Nanobody substitutions against a Bacteroidota CPCC domain protein

An aspartate in a loop, close to two isoleucines, is the most distinctive residue of this site because it puts a negative charge amid hydrophobic side chains. It belongs to the target, a cysteine-rich CPCC domain-containing protein from Bacteroidota.

Target sequence, possibly one domain of the protein: MDKTNKTKCACCGFLTLDIDVISDICPVCFWQKDFYQEEHIDDSGGPNLVSLREARENFKSFGAIEERFVNLVRPPKKDEIKE

Starting binder, a 126-residue nanobody: EVQLVESGGGVVQPGGSLRLSCAASGFSSNHGFMHWVRQAPGKGPEWVSSISVGRGLELYADSVKGRFTISRDNSKNTLYLQMNSLRPEDTALYYCARTWNFYLEILELPELFGYSSQGTLVTVSS

In silico complex, binder last:
Amino acid sequence: MDKTNKTKCACCGFLTLDIDVISDICPVCFWQKDFYQEEHIDDSGGPNLVSLREARENFKSFGAIEERFVNLVRPPKKDEIKE
Amino acid sequence: EVQLVESGGGVVQPGGSLRLSCAASGFSSNHGFMHWVRQAPGKGPEWVSSISVGRGLELYADSVKGRFTISRDNSKNTLYLQMNSLRPEDTALYYCARTWNFYLEILELPELFGYSSQGTLVTVSS
């Protein structure tokens, strides 16, 4: 079994997103996968009200893309951390 | 055409249980969110619980955590809310909604209320 059904979240970097789920949401940081925001990191014009750049800074600061979501997220599981 | 129909409300005593259902038609996908939102008489909408359609991530407001359980039957495109240990402050009209992202501020728009306009009434009273 050399393939996984997970891909990296653009915000937190953990393997939390299901490859088969369109616009999946990361349970670790609450980033909703979006092609446009991930290619335009300063834009908030997608499903996330913050830009990817803002989301990354917020995750480092308090563990979620926005403060209001800190109680809705969880730490990454062992298999979500890339070796 | 999108249609959401809520059912399962009723009158129960404090400490009782109810199971709400939301039958959805007009769309099928493996992404987005389904939500339960409630509105007590004379108050604005209050988010209760959500489930992500694809992965089944369950999210709860602090006021209902541990008492309510959201679930979904993908084969029937039906959303459920199992409500246990009901309190008088849970009295409200309960709506379901479907959105592409989590942000619920847009649920106050009249167009979105059309998808869940009827709701199902829950009254917790002795």
């Amino acid at each position: 079994m050399d393939k996984t059904n997970k891909t990296k979240c653009a915000c937190c970097g953990f393997l939390t997103l299901d490859i088969d789920v369109i616009s999946d949401i990361c349970p670790v940081c609450f980033w909703q996968k979006d092609f446009y925001q991930e290619e335009h990191i300063d834009d908030s014009g997608g499903p996330n009200l913050v830009s990817l750049r803002e989301a990354r800074e917020n995750f480092k600061s308090f563990g979620a893309i926005e403060e209001r979501f800190v109680n809705l997220v969880r730490p990454p599981k062992k298999d979500e951390i890339k070796e | 055409e999108v249609q959401l129909v809520e059912s399962g409300g009723g009158v129960v005593q404090p400490g009782g249980s109810l199971r709400l259902s939301c039958a959805a038609s007009g769309f099928s996908s493996n992404h987005g969110f389904m939500h339960w939102v409630r509105q007590a008489p004379g108050k604005g909408p209050e988010w209760v619980s959500s489930i992500s359609v694809g992965r089944g991530l369950e999210l709860y407001a602090d006021s209902v955590k541990g008492r309510f359980t959201i679930s979904r039957d993908n084969s029937k495109n039906t959303l459920y809310l199992q409500m246990n240990s009901l309190r008088p402050e849970d009295t409200a009209l309960y709506y379901c909604a479907r959105t592409w992202n989590f942000y619920l501020e847009i649920l106050e728009l009249p167009e979105l209320f059309g998808y869940s306009s009827q709701g199902t009434l829950v009254t917790v009273s002795s």

Every structure and binding verdict here came from computed predictions, not measurements. Numbering runs sequentially along each chain rather than following an antibody scheme. Each variant was made from, and compared with, the parent sequence, meaning the best design up to that point. Substitutions were carried forward only where I say so.

The first variant had serine in place of Arg55 and valine in place of Leu57. Both old residues lay against target Pro27. Arg55 also formed a salt bridge with target Asp24 and hydrogen-bonded to the backbone of Thr16 and Ile25, though it sat near the target's like-charged Lys6. When introduced into this binder, the pair severely impaired predicted binding. No reliable pose emerged, perhaps because the arginine's anchoring was lost with nothing to replace it.

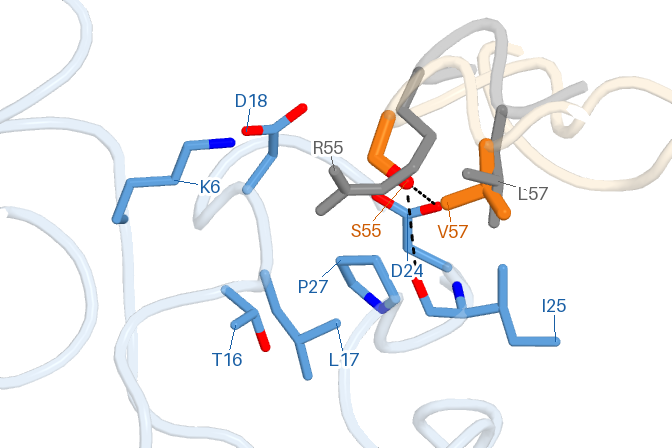
Serine for Arg55 and valine for Leu57, with old side chains gray, new ones orange, and target residues including Asp24, Ile25 and Pro27 blue. Here and below, any dashes link polar atoms that lie close in one sampled model; the discussion ignores those that don't recur across predictions.

Next came arginine in place of both Asn30, which grazed target Asp20, Val21 and Ile22, and Gly54, which grazed Val21. For this pair, predicted binding was much lower. The binder could not be placed with confidence, so no contacts showed which arginine was responsible.

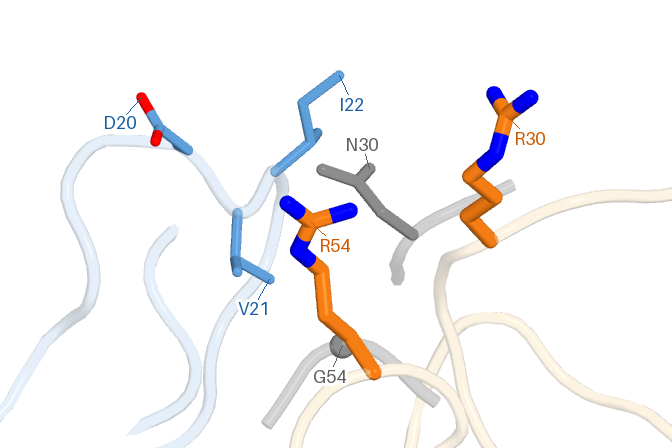
Arginine for Gly54 and Asn30, beside target Asp20, Val21 and Ile22.

Isoleucine in place of Phe102 came with glutamine in place of Tyr103. Phe102 had rested on target Phe30, Phe69 and Leu72. Tyr103 had lain against target Asn48, Leu49, Arg68 and Phe69, hydrogen-bonding to Glu66 and the Leu49 backbone. The consequence was that modelled binding worsened greatly. There was no dependable pose, and removing both rings probably cost too much buried surface.

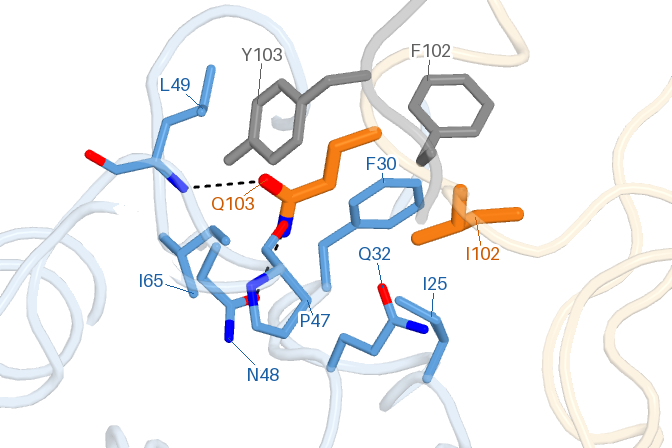
Glutamine for Tyr103 and isoleucine for Phe102, with target Phe30, Asn48 and Leu49.

Another variant put leucine in place of the lightly engaged Asn30 and valine in place of Tyr103, the ring against target Leu49 and Arg68. These substitutions were predicted to disfavor complex formation strongly. No clear pose formed. Valine cannot supply tyrosine's reach or hydroxyl, but the leucine may also have contributed.

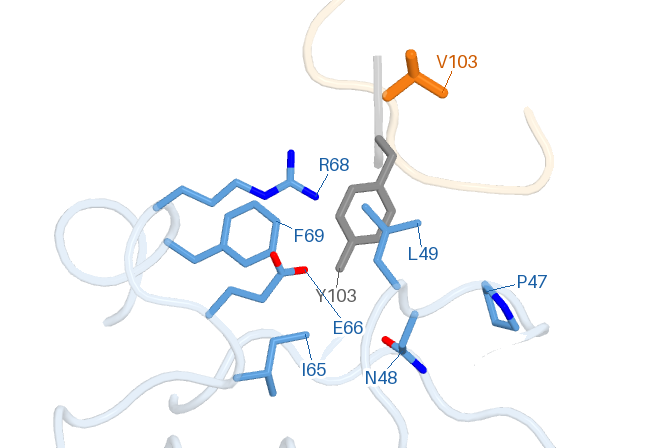
Valine for Tyr103, with target Leu49, Glu66, Arg68 and Phe69.

Valine in place of His31 and threonine in place of Phe33 changed side chains that rested on target Ile22 and Ile25, respectively. They rendered the binder less potent in the prediction. Val31 held no lasting contact and Thr33 only brushed Ile25. The pose shifted, bringing binder Val53 onto target Val21 but breaking the Arg55 salt bridge. The smaller side chains apparently covered the isoleucines poorly.

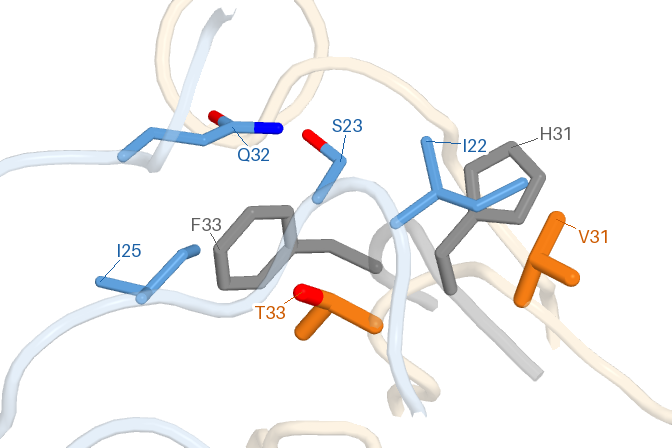
Valine for His31 and threonine for Phe33, with target Ile22, Ser23 and Ile25.

Aspartate in place of His31, the contact for target Ile22, was assessed with asparagine in place of Tyr103, the contact for target Leu49 and its neighbors. The binder was predicted to perform about like the parent sequence, which was kept. Asn103 made no persistent contact, while Asp31 lay against target Ile22 and Ser23 and hydrogen-bonded to their backbone. Gains on that loop may have offset the missing tyrosine.

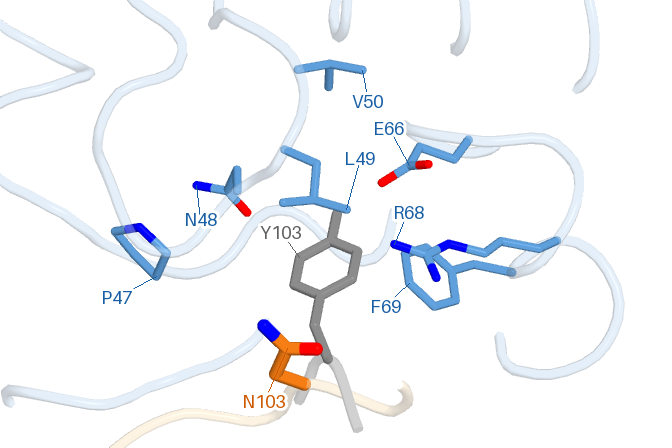
Asparagine for Tyr103, with target Leu49, Glu66 and Arg68.

Histidine went in place of Arg55, the partner of target Asp24, and serine in place of Trp100, whose backbone hydrogen-bonded to target Gln32. Introduced together, they badly impaired computed binding, leaving no trustworthy pose. Histidine is shorter than arginine and mostly neutral, so it probably could not keep the salt bridge, though the tryptophan's share is unknown.

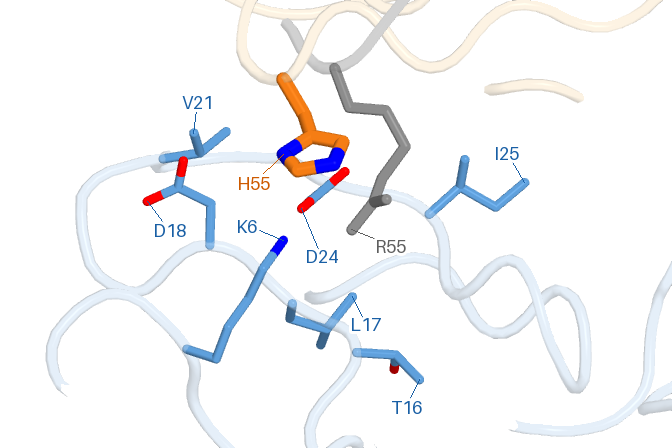
Histidine for Arg55, with target Lys6, Thr16 and Asp24.

Phenylalanine in place of Tyr103 removed the hydroxyl from the ring beside target Glu66, and arginine in place of Glu105 changed the salt-bridge partner of target Arg68. For this variant, expected binding was far lower. No pose was convincing. Repulsion between the new arginine and target Arg68 is one plausible cause.

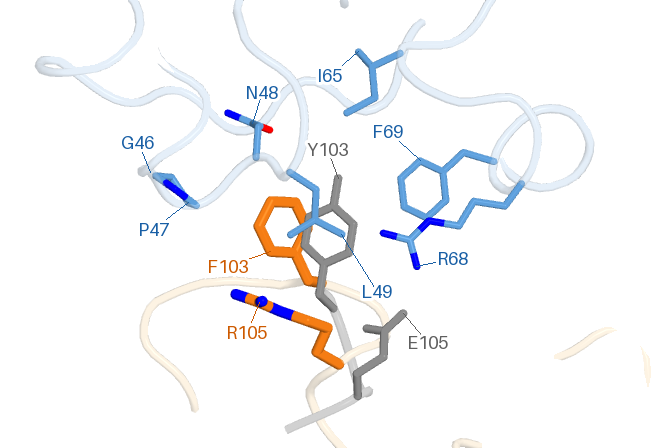
Phenylalanine for Tyr103 and arginine for Glu105, with target Leu49, Arg68 and Phe69.

Asparagine in place of Tyr103 appeared again, now with leucine in place of Gly54, which had skimmed target Val21. Here the consequence was much worse predicted binding, without a settled pose. Since Asn103 had been tolerated alongside Asp31, either the leucine was harmful or the asparagine needed that aspartate's compensation.

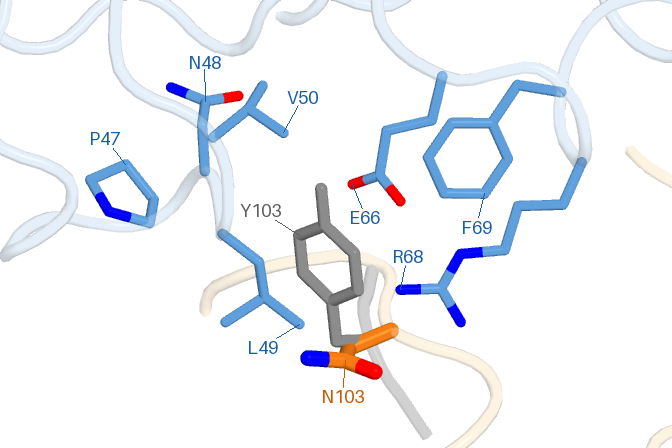
Asparagine for Tyr103, laid onto the parent's pose, with target Leu49, Glu66 and Arg68.

Arginine in place of Gly54, beside target Val21, was then paired with serine in place of Arg55, which bridged to target Asp24 near Lys6. The pair was predicted to favor complex formation, and this variant became the parent sequence. Arg54 formed salt bridges with target Asp18 and Asp20, while Ser55 hydrogen-bonded to Asp24. In the shifted pose, binder Ser52 also bonded to Asp24 and binder Asn101 to target Ser23, although Phe102 left target Phe69 and Leu72. Each substitution had fared badly with another partner, which suggests they worked together, moving the positive charge to a better acidic spot while keeping Asp24 satisfied.

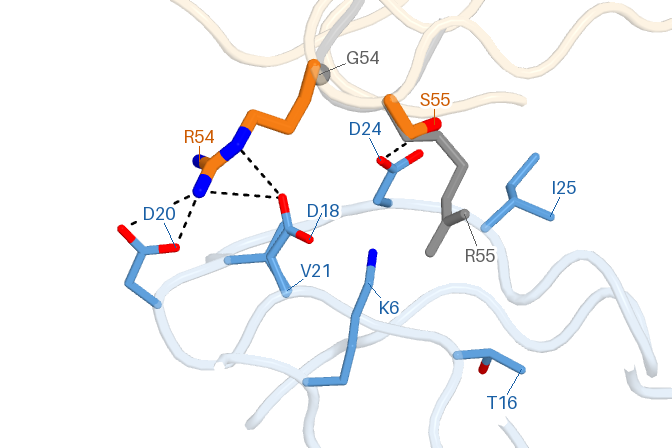
Serine for Arg55 and arginine for Gly54, with target Lys6, Asp18, Asp20 and Asp24.

On this background came glycine in place of Val53, which had no regular target contact, and valine in place of Leu57, which now lay on target Ile25. Once introduced, they sharply impaired modelled binding, and no reliable pose remained. Glycine may have loosened the loop carrying Arg54, or valine may have been too short to reach Ile25.

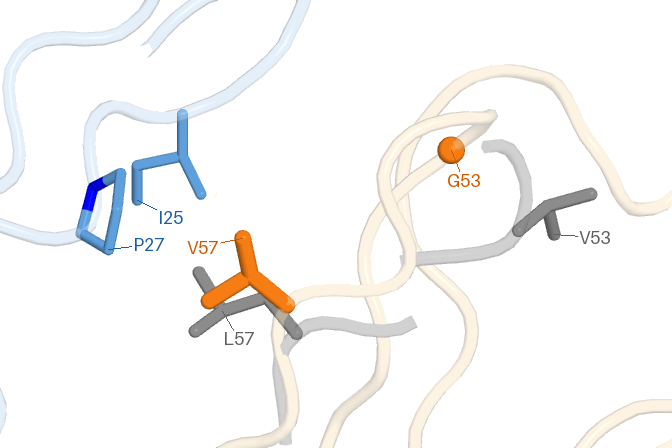
Valine for Leu57 and glycine for Val53, with target Ile25 and Pro27.

Threonine in place of Ser28, which had no stable contact, accompanied arginine in place of Tyr103, which by now rested only on target Leu49. For these substitutions, predicted binding was higher, and both joined Arg54 and Ser55 in the parent sequence. Thr28 still had no stable contact, and Arg103 merely brushed target Gly46, Pro47 and Leu49. The contacts do not explain the gain.

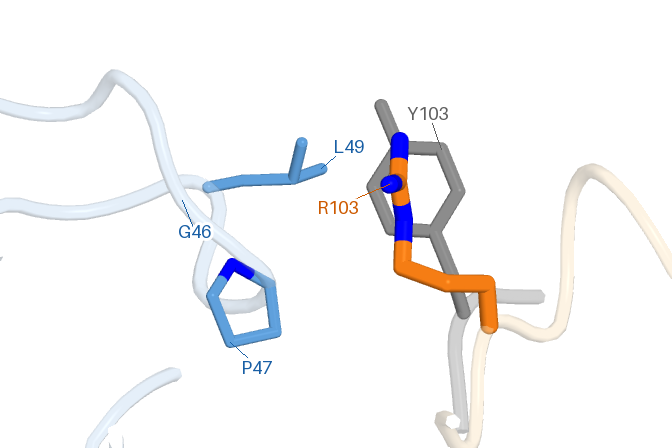
Arginine for Tyr103, with target Gly46, Pro47 and Leu49.

Arginine went back in place of Ser55, the hydrogen-bond partner of target Asp24, with asparagine in place of Trp100, which now covered target Ile22 and Ser23. As a result, computed binding worsened greatly, with no credible pose. Adjacent arginines may have crowded and repelled each other, or the tryptophan's broad surface may have been missed.

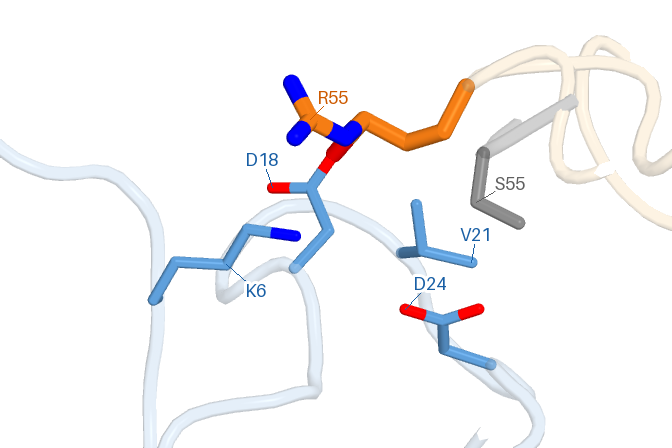
Arginine for Ser55, with target Lys6, Asp18 and Asp24.

Arginine in place of Trp100, over target Ile22 and Ser23, came with leucine in place of Phe102, which lay on target Ile25 and Phe30 and bonded through its backbone to Gln32. The prediction was that they strongly disfavored complex formation. The pose was uncertain, but a charged side chain would be expected to cover Ile22 less well than a tryptophan ring.

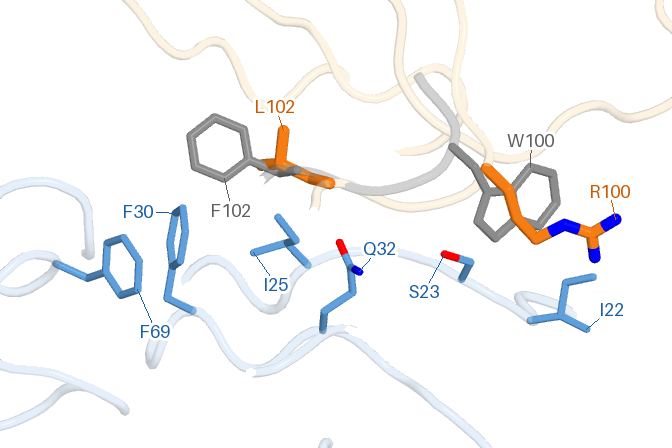
Leucine for Phe102 and arginine for Trp100, with target Ile22, Ile25 and Phe30.

Aspartate went in place of Asn101, which hydrogen-bonded to target Ser23 and touched Gln32 and Pro47, and proline in place of Phe102, the ring on target Phe30. They rendered the modelled binder far less potent, with no well-defined pose. Proline lacks a backbone NH and restricts loop shape, while aspartate loses asparagine's side-chain donor, so either could have disrupted the local hydrogen bonds.

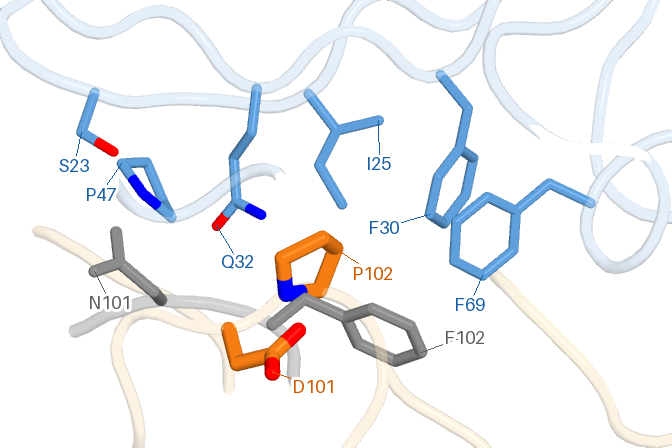
Proline for Phe102 and aspartate for Asn101, laid onto the parent's pose, with target Ser23, Phe30 and Gln32.

Leucine in place of Phe102, on target Ile25 and Phe30, was also assessed with aspartate in place of Glu105, the partner of target Arg68. The binder was predicted to underperform the parent sequence by a wide margin. Leu102 kept the phenylalanine's contacts, but Asp105 only grazed target Leu49 and Arg68. The shorter acid probably could not reach far enough for the salt bridge, though leucine may also have filled its space less well.

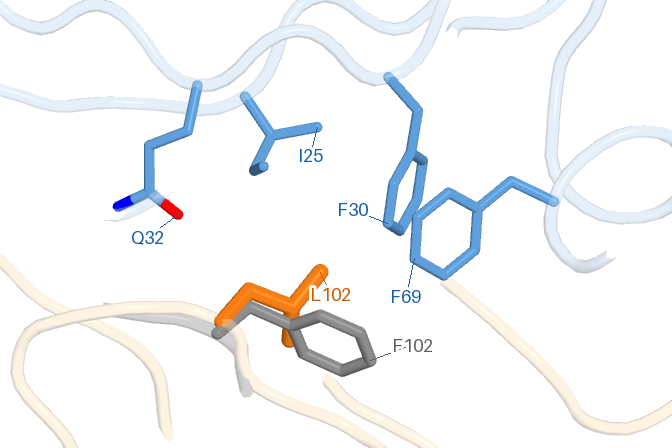
Leucine for Phe102, with target Ile25, Phe30 and Gln32.

Arginine in place of Phe33 and serine in place of Phe102 changed rings that both lay against target Ile25. When introduced, they heavily impaired predicted binding, and no pose could be trusted. Polar side chains presumably suited that hydrophobic patch poorly.

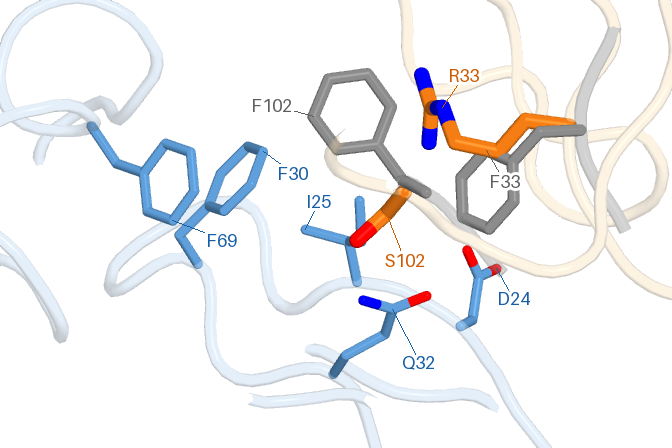
Serine for Phe102 and arginine for Phe33, laid onto the parent's pose, with target Ile25 and Phe30.

Tyrosine went in place of His31, which touched target Ile22 and Ser23 and bonded to the Ile22 backbone, and leucine in place of Glu105, opposite target Arg68. For this pair, computed binding was lower. Tyr31 kept the packing without the hydrogen bond, Leu105 had no lasting contact, and the bond from binder Asn101 to target Ser23 disappeared. The lost polar contacts likely outweighed new ones, such as binder Arg103 bonding to the target Gly46 backbone.

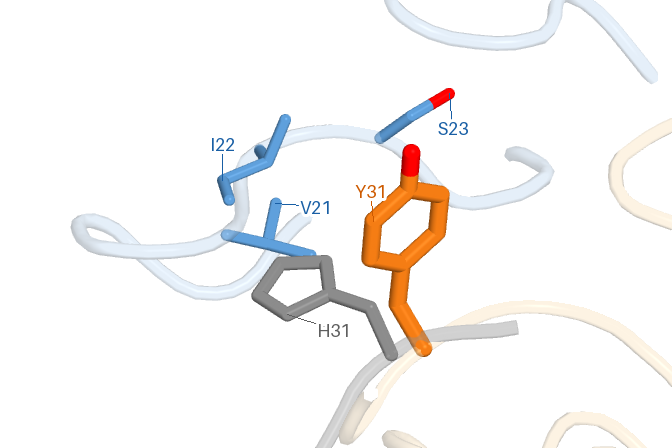
Tyrosine for His31, with target Val21, Ile22 and Ser23.

Proline in place of Phe33, on target Ile25, came with phenylalanine in place of Glu105, paired with target Arg68. They were predicted to disfavor complex formation greatly. Pro33 still touched Ile25 and Phe105 found target Phe30, but the salt bridge was gone. The pose shifted, costing binder His31 its hydrogen bond and pulling binder Trp47 off target Leu72. The new packing apparently did not repay those losses.

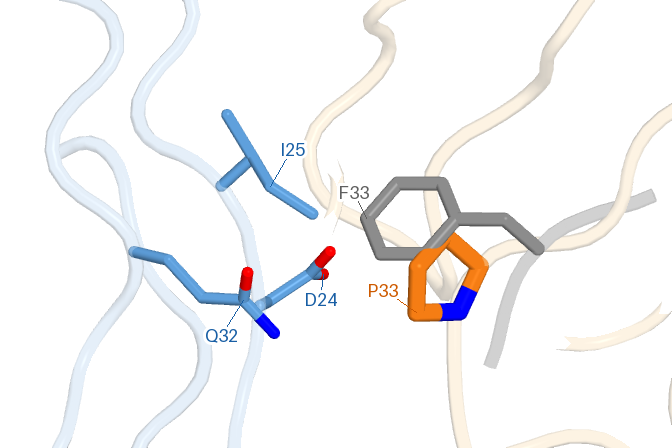
Proline for Phe33, with target Asp24, Ile25 and Gln32.

The best design overall carried Thr28, Arg54, Ser55 and Arg103. It was predicted to bind far better than the start, with a confidently modelled interface.

Its sequence: EVQLVESGGGVVQPGGSLRLSCAASGFTSNHGFMHWVRQAPGKGPEWVSSISVRSGLELYADSVKGRFTISRDNSKNTLYLQMNSLRPEDTALYYCARTWNFRLEILELPELFGYSSQGTLVTVSS

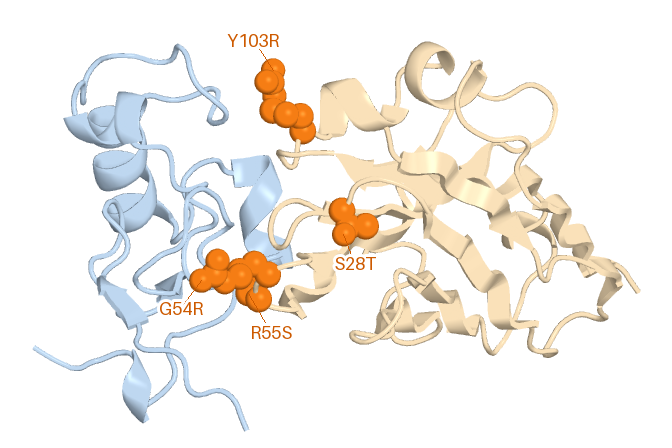
The whole final complex, with the target pale blue, the binder pale orange and side chains that differ from the start as orange spheres.

For this target, the predictions favor arginine at binder position 54, facing target Asp18 and Asp20, together with small hydroxyl side chains at 52 and 55 for target Asp24. They favor hydrophobic cover for target Ile25, Pro27 and Phe30, supplied by binder Phe33, Leu57, Leu59 and Phe102, with Trp47 on target Leu72. Target Ile22 and Ser23 suit a mix of packing and hydrogen bonds from binder His31, Trp100 and Asn101, and target Arg68 suits glutamate at 105. Position 103 could do without its ring in some combinations.

Because the substitutions came in pairs, advice on single positions is an inference. Still, the predictions argue against shrinking the side chains around target Ile25 or making them polar, replacing binder Trp100, shortening or removing the acid at 105, and leaving both 54 and 55 without an arginine.